Q: What is the target?

A: It is a START domain-containing protein from Aphanomyces astaci, possibly just one domain of it. All structures and outcomes here are computed, with no measurement behind them.

Q: The target sequence is: MFTSPQLSIEEQEMLVLVATNAFRNFIESTRLIGPKGALFKSASNTSINLAHASLFHGSTIVKGCTVGDVSAYHLTAMTSTESYCRVNQCIDTKLLYTLEVPTPDHPHHYLALRWFAMASTVPMVKPRDFVVLEYLDSFHDAHGRTGWARCIHSIEHRSAPSLLESHGYVRGNIQNSGIVVYHDDVDSISRANIMLLCDKKTSMASKLFVKSMIQGMFRHFDTLNERIQVYRHSMRLSQRSSTGSGVNRSPRSPSSHLVLRSSFASTVEPAFQLYD

The starting minibinder is: MNRETVREFIEIFERRFRELWERFAEAGERGDVAEQRRVYRRMQRLTRPFNRLKKAVRELEEWERQ

Where does it sit?

A: It is modelled against the target's Val101 to Pro107 loop and the helices around Leu75 and Met235. Binder Phe17, Trp21 and Phe50 lie along the loop, with Phe24 and Tyr40 on the Leu75 helix. Residues named here with numbers above 66 are the target's; the rest are the binder's.

Q: At the start, Arg37 rests on target Met235 and hydrogen-bonds to the Arg232 backbone. Val33 grazes Met235, and Gln44 grazes Pro107 and His108. Does Val33Thr/Arg37Ser/Gln44Arg help or hurt?

A: It hurts predicted binding badly, leaving no reliable pose. Serine may be too small to cover Met235, though the substitutions cannot be separated.

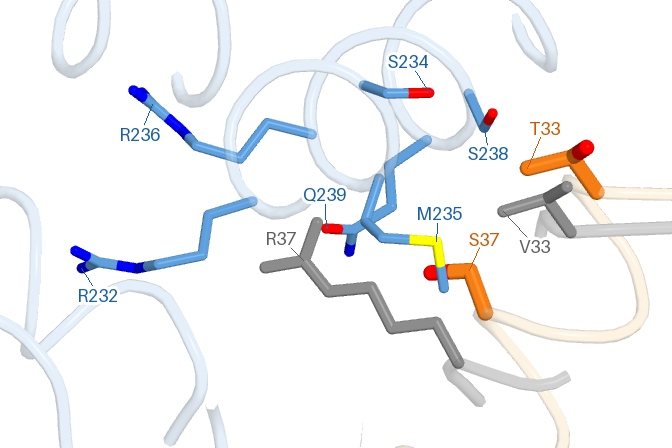
Arg37Ser and Val33Thr near target Arg232 and Met235, with old side chains gray, new ones orange and target residues blue. The close-ups each come from a single predicted structure, whose polar contacts are dashed; the description keeps to bonds found in a majority of the models.

Q: Glu14 lies on target Pro104 near Asp105, and Phe17 covers Pro102, Thr103, Pro104 and Pro107. Does Glu14Val/Phe17Leu/Val33His improve binding?

A: No, predicted binding is far worse, and the binder's placement becomes uncertain. Prolines stack well against aromatic rings, so losing the ring at 17 may contribute.

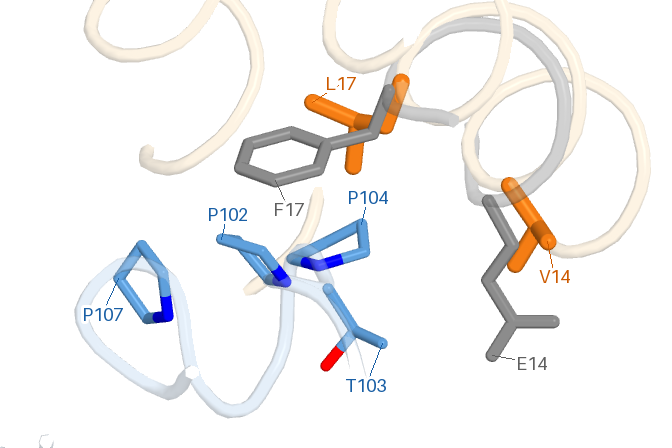
Phe17Leu and Glu14Val beside target Pro102, Thr103, Pro104 and Pro107.

Q: Phe17Tyr/Val33Met changes that same loop contact and the light touch on Met235. Can it out-bind the running best?

A: Yes, it is predicted to, and it becomes the running best. The pose shifts: Tyr17 holds Pro102 through Pro104 but leaves Pro107, and Met33 has no lasting contact. These contacts do not explain the gain.

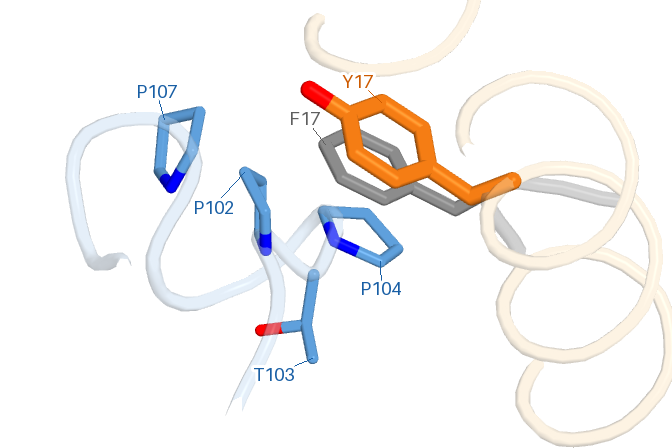
Phe17Tyr beside target Pro102, Thr103, Pro104 and Pro107.

Q: Now Glu29 shares a backbone hydrogen bond with target Thr79, Gln36 also bonds to Thr79, and Arg37 rests on Met235. Does Glu29Met/Gln36Val/Arg37Lys help or hurt?

A: It hurts greatly in the prediction, and no dependable pose emerges. One possible cause is that valine's side chain cannot hydrogen-bond to Thr79.

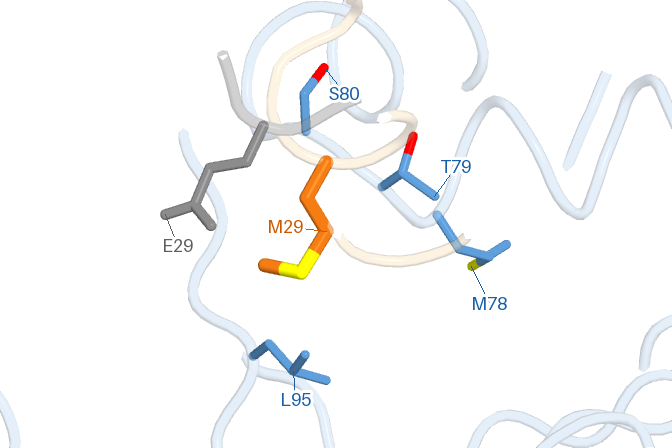
Glu29Met near target Met78, Thr79 and Ser80.

Q: Glu14 and Asn51 only brush target Pro104, while Glu29 holds Thr79. Does Glu14Tyr/Glu29Lys/Asn51Lys improve binding?

A: No, it makes computed binding worse. In a shifted pose, Tyr14 lies on Thr103 and Pro104 and hydrogen-bonds to Asp105, Lys29 keeps the backbone bond, and Lys51 disengages. Arg18 gains Val101 and Tyr40 gains Met235. The added contacts leave the decline unexplained.

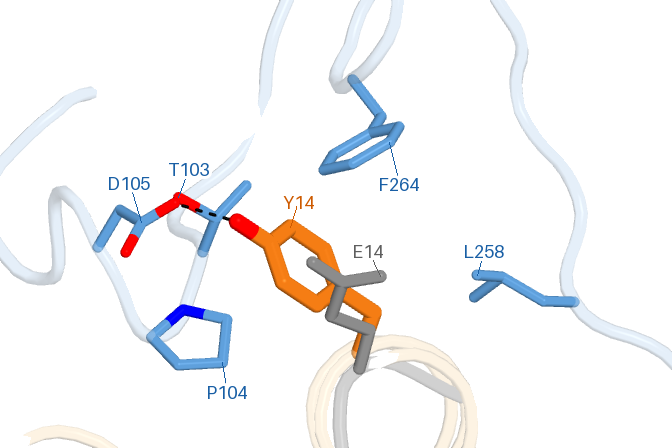
Glu14Tyr beside target Thr103, Pro104 and Asp105.

Q: Glu29 holds target Thr79, Ala34 has no steady partner, and Arg37 leans on Met235. Can Glu29Gln/Ala34Arg/Arg37Phe out-bind the running best?

A: Yes, in the prediction it can, and all these substitutions carry forward. The pose moves, and Phe37 nestles against Tyr231, Ser234, Met235 and Ser238. Arg34 skims Ser238, and Gln29 retains the backbone bond. The ring's broad coverage of this helix is a likely contributor, though it is not isolated.

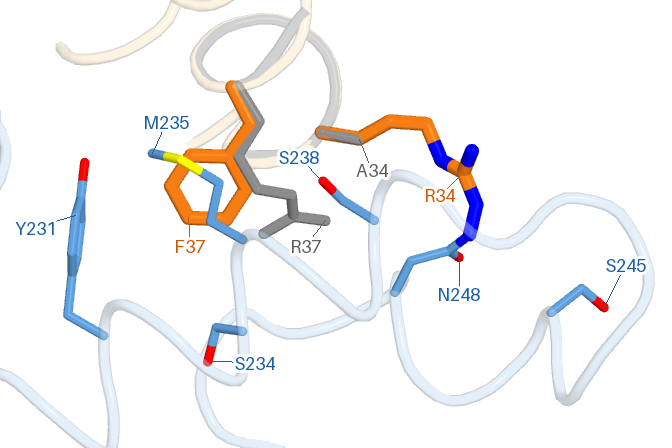
Arg37Phe and Ala34Arg near target Tyr231, Ser234, Met235 and Ser238.

Q: With Phe37 on that patch, Arg18 grazes target Val101 and Lys54 forms a salt bridge with Asp105. Does Arg18Gln/Phe37Tyr/Lys54Arg help or hurt?

A: It hurts predicted binding. Arg54 keeps the bridge, Gln18 loses contact, and the pose shifts. Tyr37 stays on Met235 but trades the rest of the patch for packing and a hydrogen bond with Gln239, which Arg41 no longer rests against. The hydroxyl may draw the ring out of its seat.

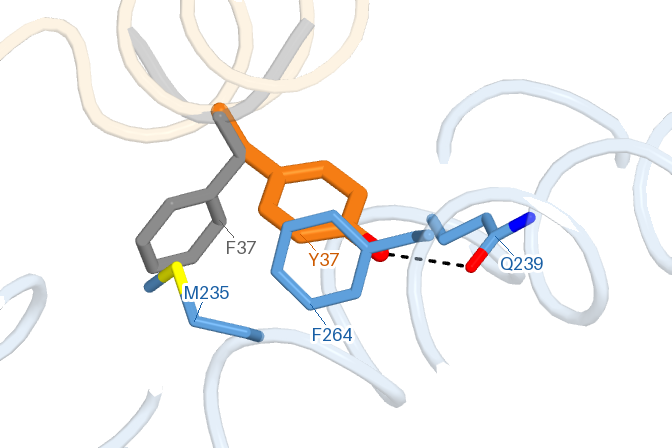
Phe37Tyr beside target Met235 and Gln239.

Q: Asn51 brushes target Pro104 and Asp105, Lys54 pairs with Asp105, and Glu64 has no regular contact. Does Asn51Ser/Lys54Ala/Glu64Leu improve binding?

A: No, modelled binding is worse. None of the new residues engages the target steadily, and losing the positive charge opposite Asp105 is the likeliest cost.

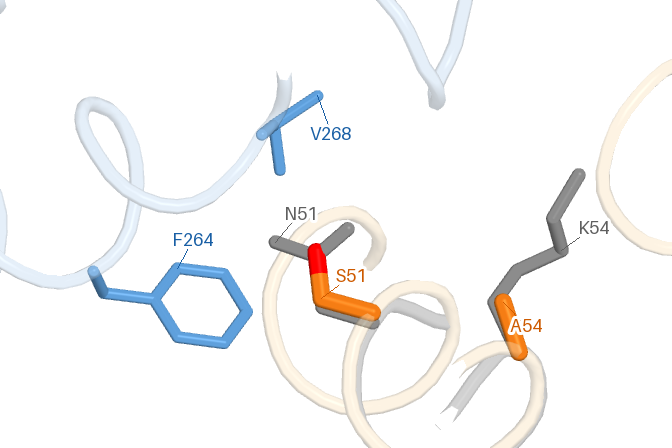
Asn51Ser and Lys54Ala with target Phe264 and Val268.

Q: Arg18 skims target Val101, Ala25 skims Thr79, and Gln36 hydrogen-bonds to Thr79. Can Arg18Tyr/Ala25Gly/Gln36Leu out-bind the running best?

A: No, it is predicted to fall far short, without a trustworthy placement. Leucine cannot replace the glutamine's hydrogen bond, and glycine may loosen the binder's first helix.

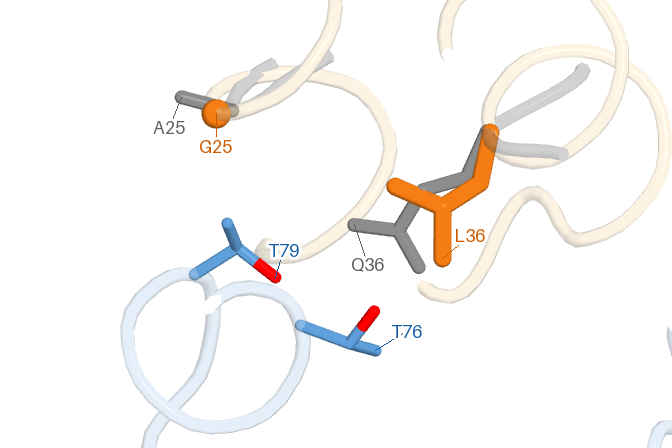
Gln36Leu and Ala25Gly near target Thr76 and Thr79.

Q: Tyr17 covers target Pro102 through Pro104, and Phe37 covers the Met235 patch. Does Tyr17Gln/Phe37Leu help or hurt?

A: It hurts computed binding severely. No clear pose remains, plausibly because rings disappear from separate parts of the interface at once.

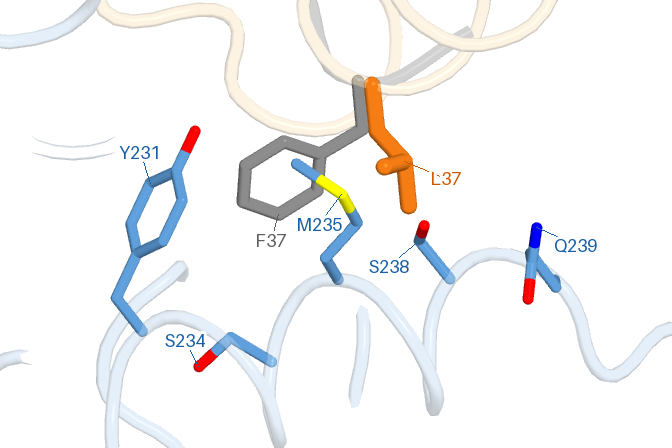
Phe37Leu beside target Tyr231, Ser234, Met235 and Ser238.

Q: Glu14 sits near the like charge of target Asp105. Phe24 presses on Leu75, Thr76 and Thr79, and Phe50 on Pro104 and Asp105. Does Glu14Val/Phe24Asn/Phe50Arg improve binding?

A: No, expected binding is much worse, and the binder cannot be placed reliably. Swapping rings for polar side chains probably costs more than any relief of charge repulsion returns.

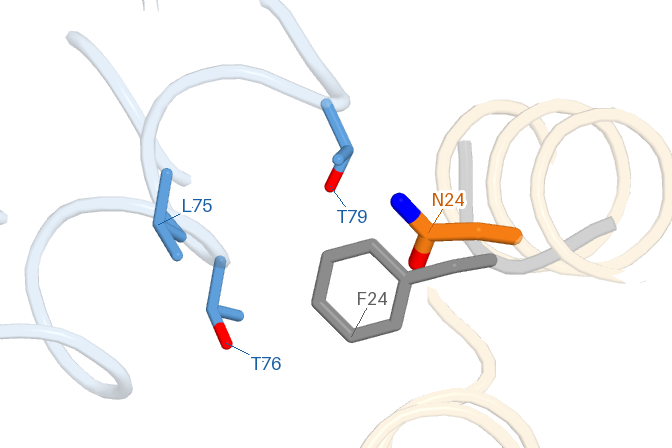
Phe24Asn beside target Leu75, Thr76 and Thr79.

Q: Tyr17 lies on the target loop, while Trp21 spans Leu75, Val101, Pro102 and Tyr110. Can Tyr17Trp/Trp21Asp out-bind the running best?

A: No, it falls far short in the prediction, with no settled pose. A small, charged aspartate likely suits that hydrophobic surface poorly, so Trp17 cannot be judged on its own.

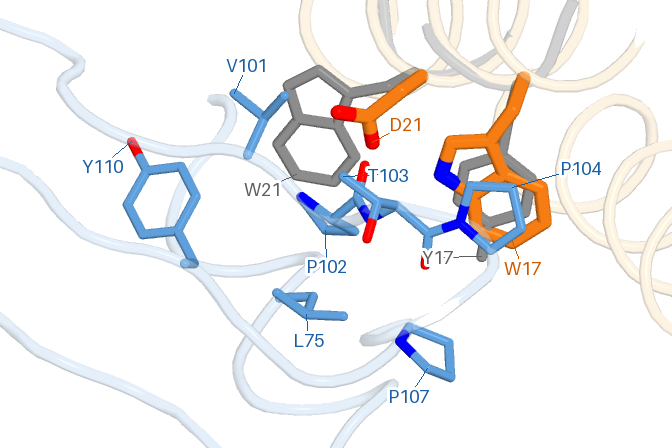
Trp21Asp and Tyr17Trp near target Leu75, Val101, Pro102 and Tyr110.

Q: Tyr17Glu/Phe24Leu/Arg34Tyr replaces the rings on target Pro102 and Thr76, plus a glancing contact with Ser238. Does it help or hurt?

A: It hurts predicted binding sharply, and the pose is again in doubt. Glutamate offers the prolines no flat face, and leucine may cover less of the helix.

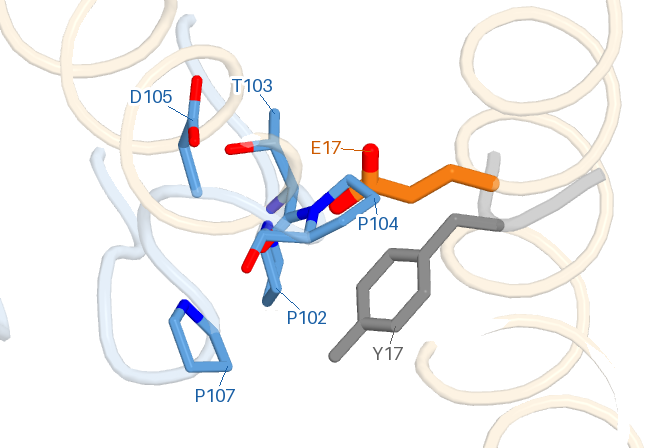
Tyr17Glu beside target Pro102, Pro104 and Asp105.

Q: Tyr17 rests on the loop, Arg34 grazes target Ser238, and Asn51 grazes Pro104 and Asp105. Does Tyr17Phe/Arg34Glu/Asn51Arg improve binding?

A: No, it is predicted to be roughly neutral, so the running best stays. Phe17 keeps the loop contacts and adds Pro107, Glu34 skims Ser238 and Ser241, and Arg51 finds no steady partner. The ring at 17 seems to matter more than its hydroxyl.

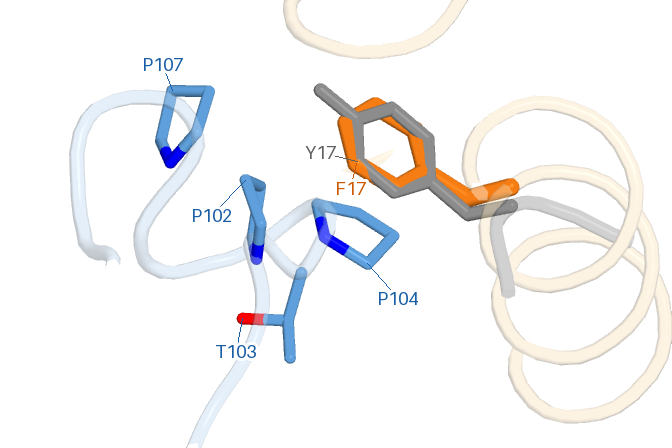
Tyr17Phe beside target Pro102, Thr103, Pro104 and Pro107.

Q: Phe37 occupies the target's Met235 patch, and Arg41 lies against Gln239. Can Phe37His/Arg41Ala out-bind the running best?

A: No, it ties in the prediction and is not kept. His37 covers the same patch and hydrogen-bonds to Ser238, while Ala41 loses contact. Another flat ring apparently serves here, and its bond may offset that loss.

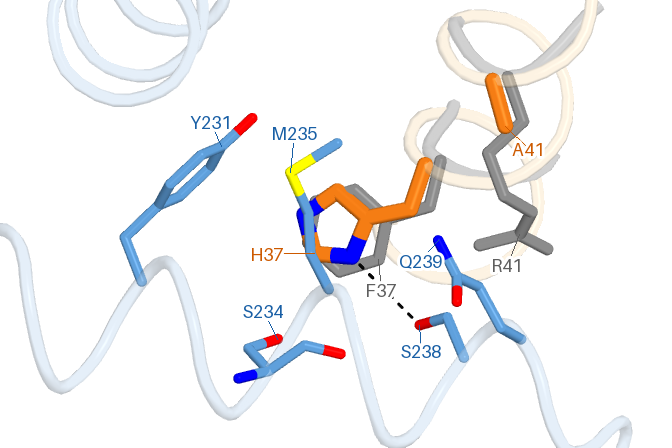
Phe37His and Arg41Ala near target Tyr231, Met235, Ser238 and Gln239.

Q: Glu35 has no lasting contact, Thr47 brushes target Pro104 and Pro107, and Phe50 lies on Pro104 and Asp105. Does Glu35Thr/Thr47Val/Phe50Tyr help or hurt?

A: It helps predicted binding and becomes the running best. Val47 sits against Pro107, Tyr50 keeps the ring's contacts while hydrogen-bonding to Asp105, and Thr35 stays unengaged. Closer nonpolar packing and the new bond may both contribute.

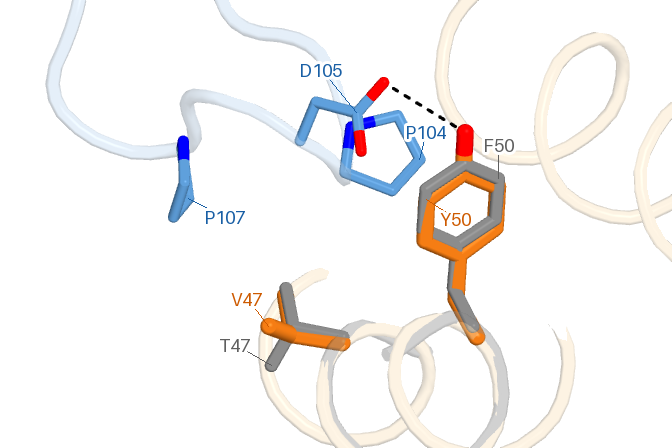
Phe50Tyr and Thr47Val beside target Pro104, Asp105 and Pro107.

Q: Which design is best overall?

A: That one, carrying Phe17Tyr/Glu29Gln/Val33Met/Ala34Arg/Glu35Thr/Arg37Phe/Thr47Val/Phe50Tyr. Its interface is modelled with confidence, and its predicted binding is far better than the start's.

Its sequence is: MNRETVREFIEIFERRYRELWERFAEAGQRGDMRTQFRVYRRMQRLVRPYNRLKKAVRELEEWERQ

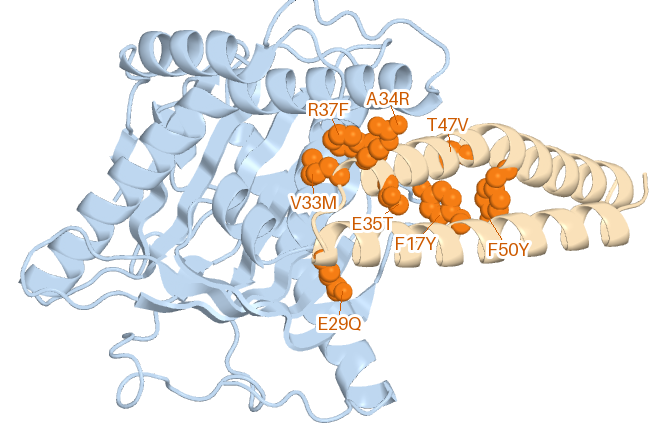
The whole final complex, with the target pale blue, the binder pale orange and side chains that differ from the start as orange spheres.

Q: What does this target want from a binder?

A: The predictions favor aromatic faces along the target's proline-rich loop: tyrosine or phenylalanine at binder position 17, Trp21 reaching across to Leu75, and Tyr50 beside a small nonpolar Val47. Target Asp105 suits a hydrogen-bond donor at 50 and a positive charge at 54.

On the helices, they favor Phe24 against target Leu75, Tyr40 on Ala72, and hydrogen bonds to Thr79 from Gln36 and the backbone at 29. The Met235 patch suits phenylalanine or histidine at 37, with Arg41 supplying nearby hydrogen bonds in the best design.

They disfavor designs that remove the rings at 17, 21 or 24, make 36 hydrophobic, put tyrosine at 37 or drop the charge at 54. Because substitutions always come in groups here, each of these preferences remains an inference.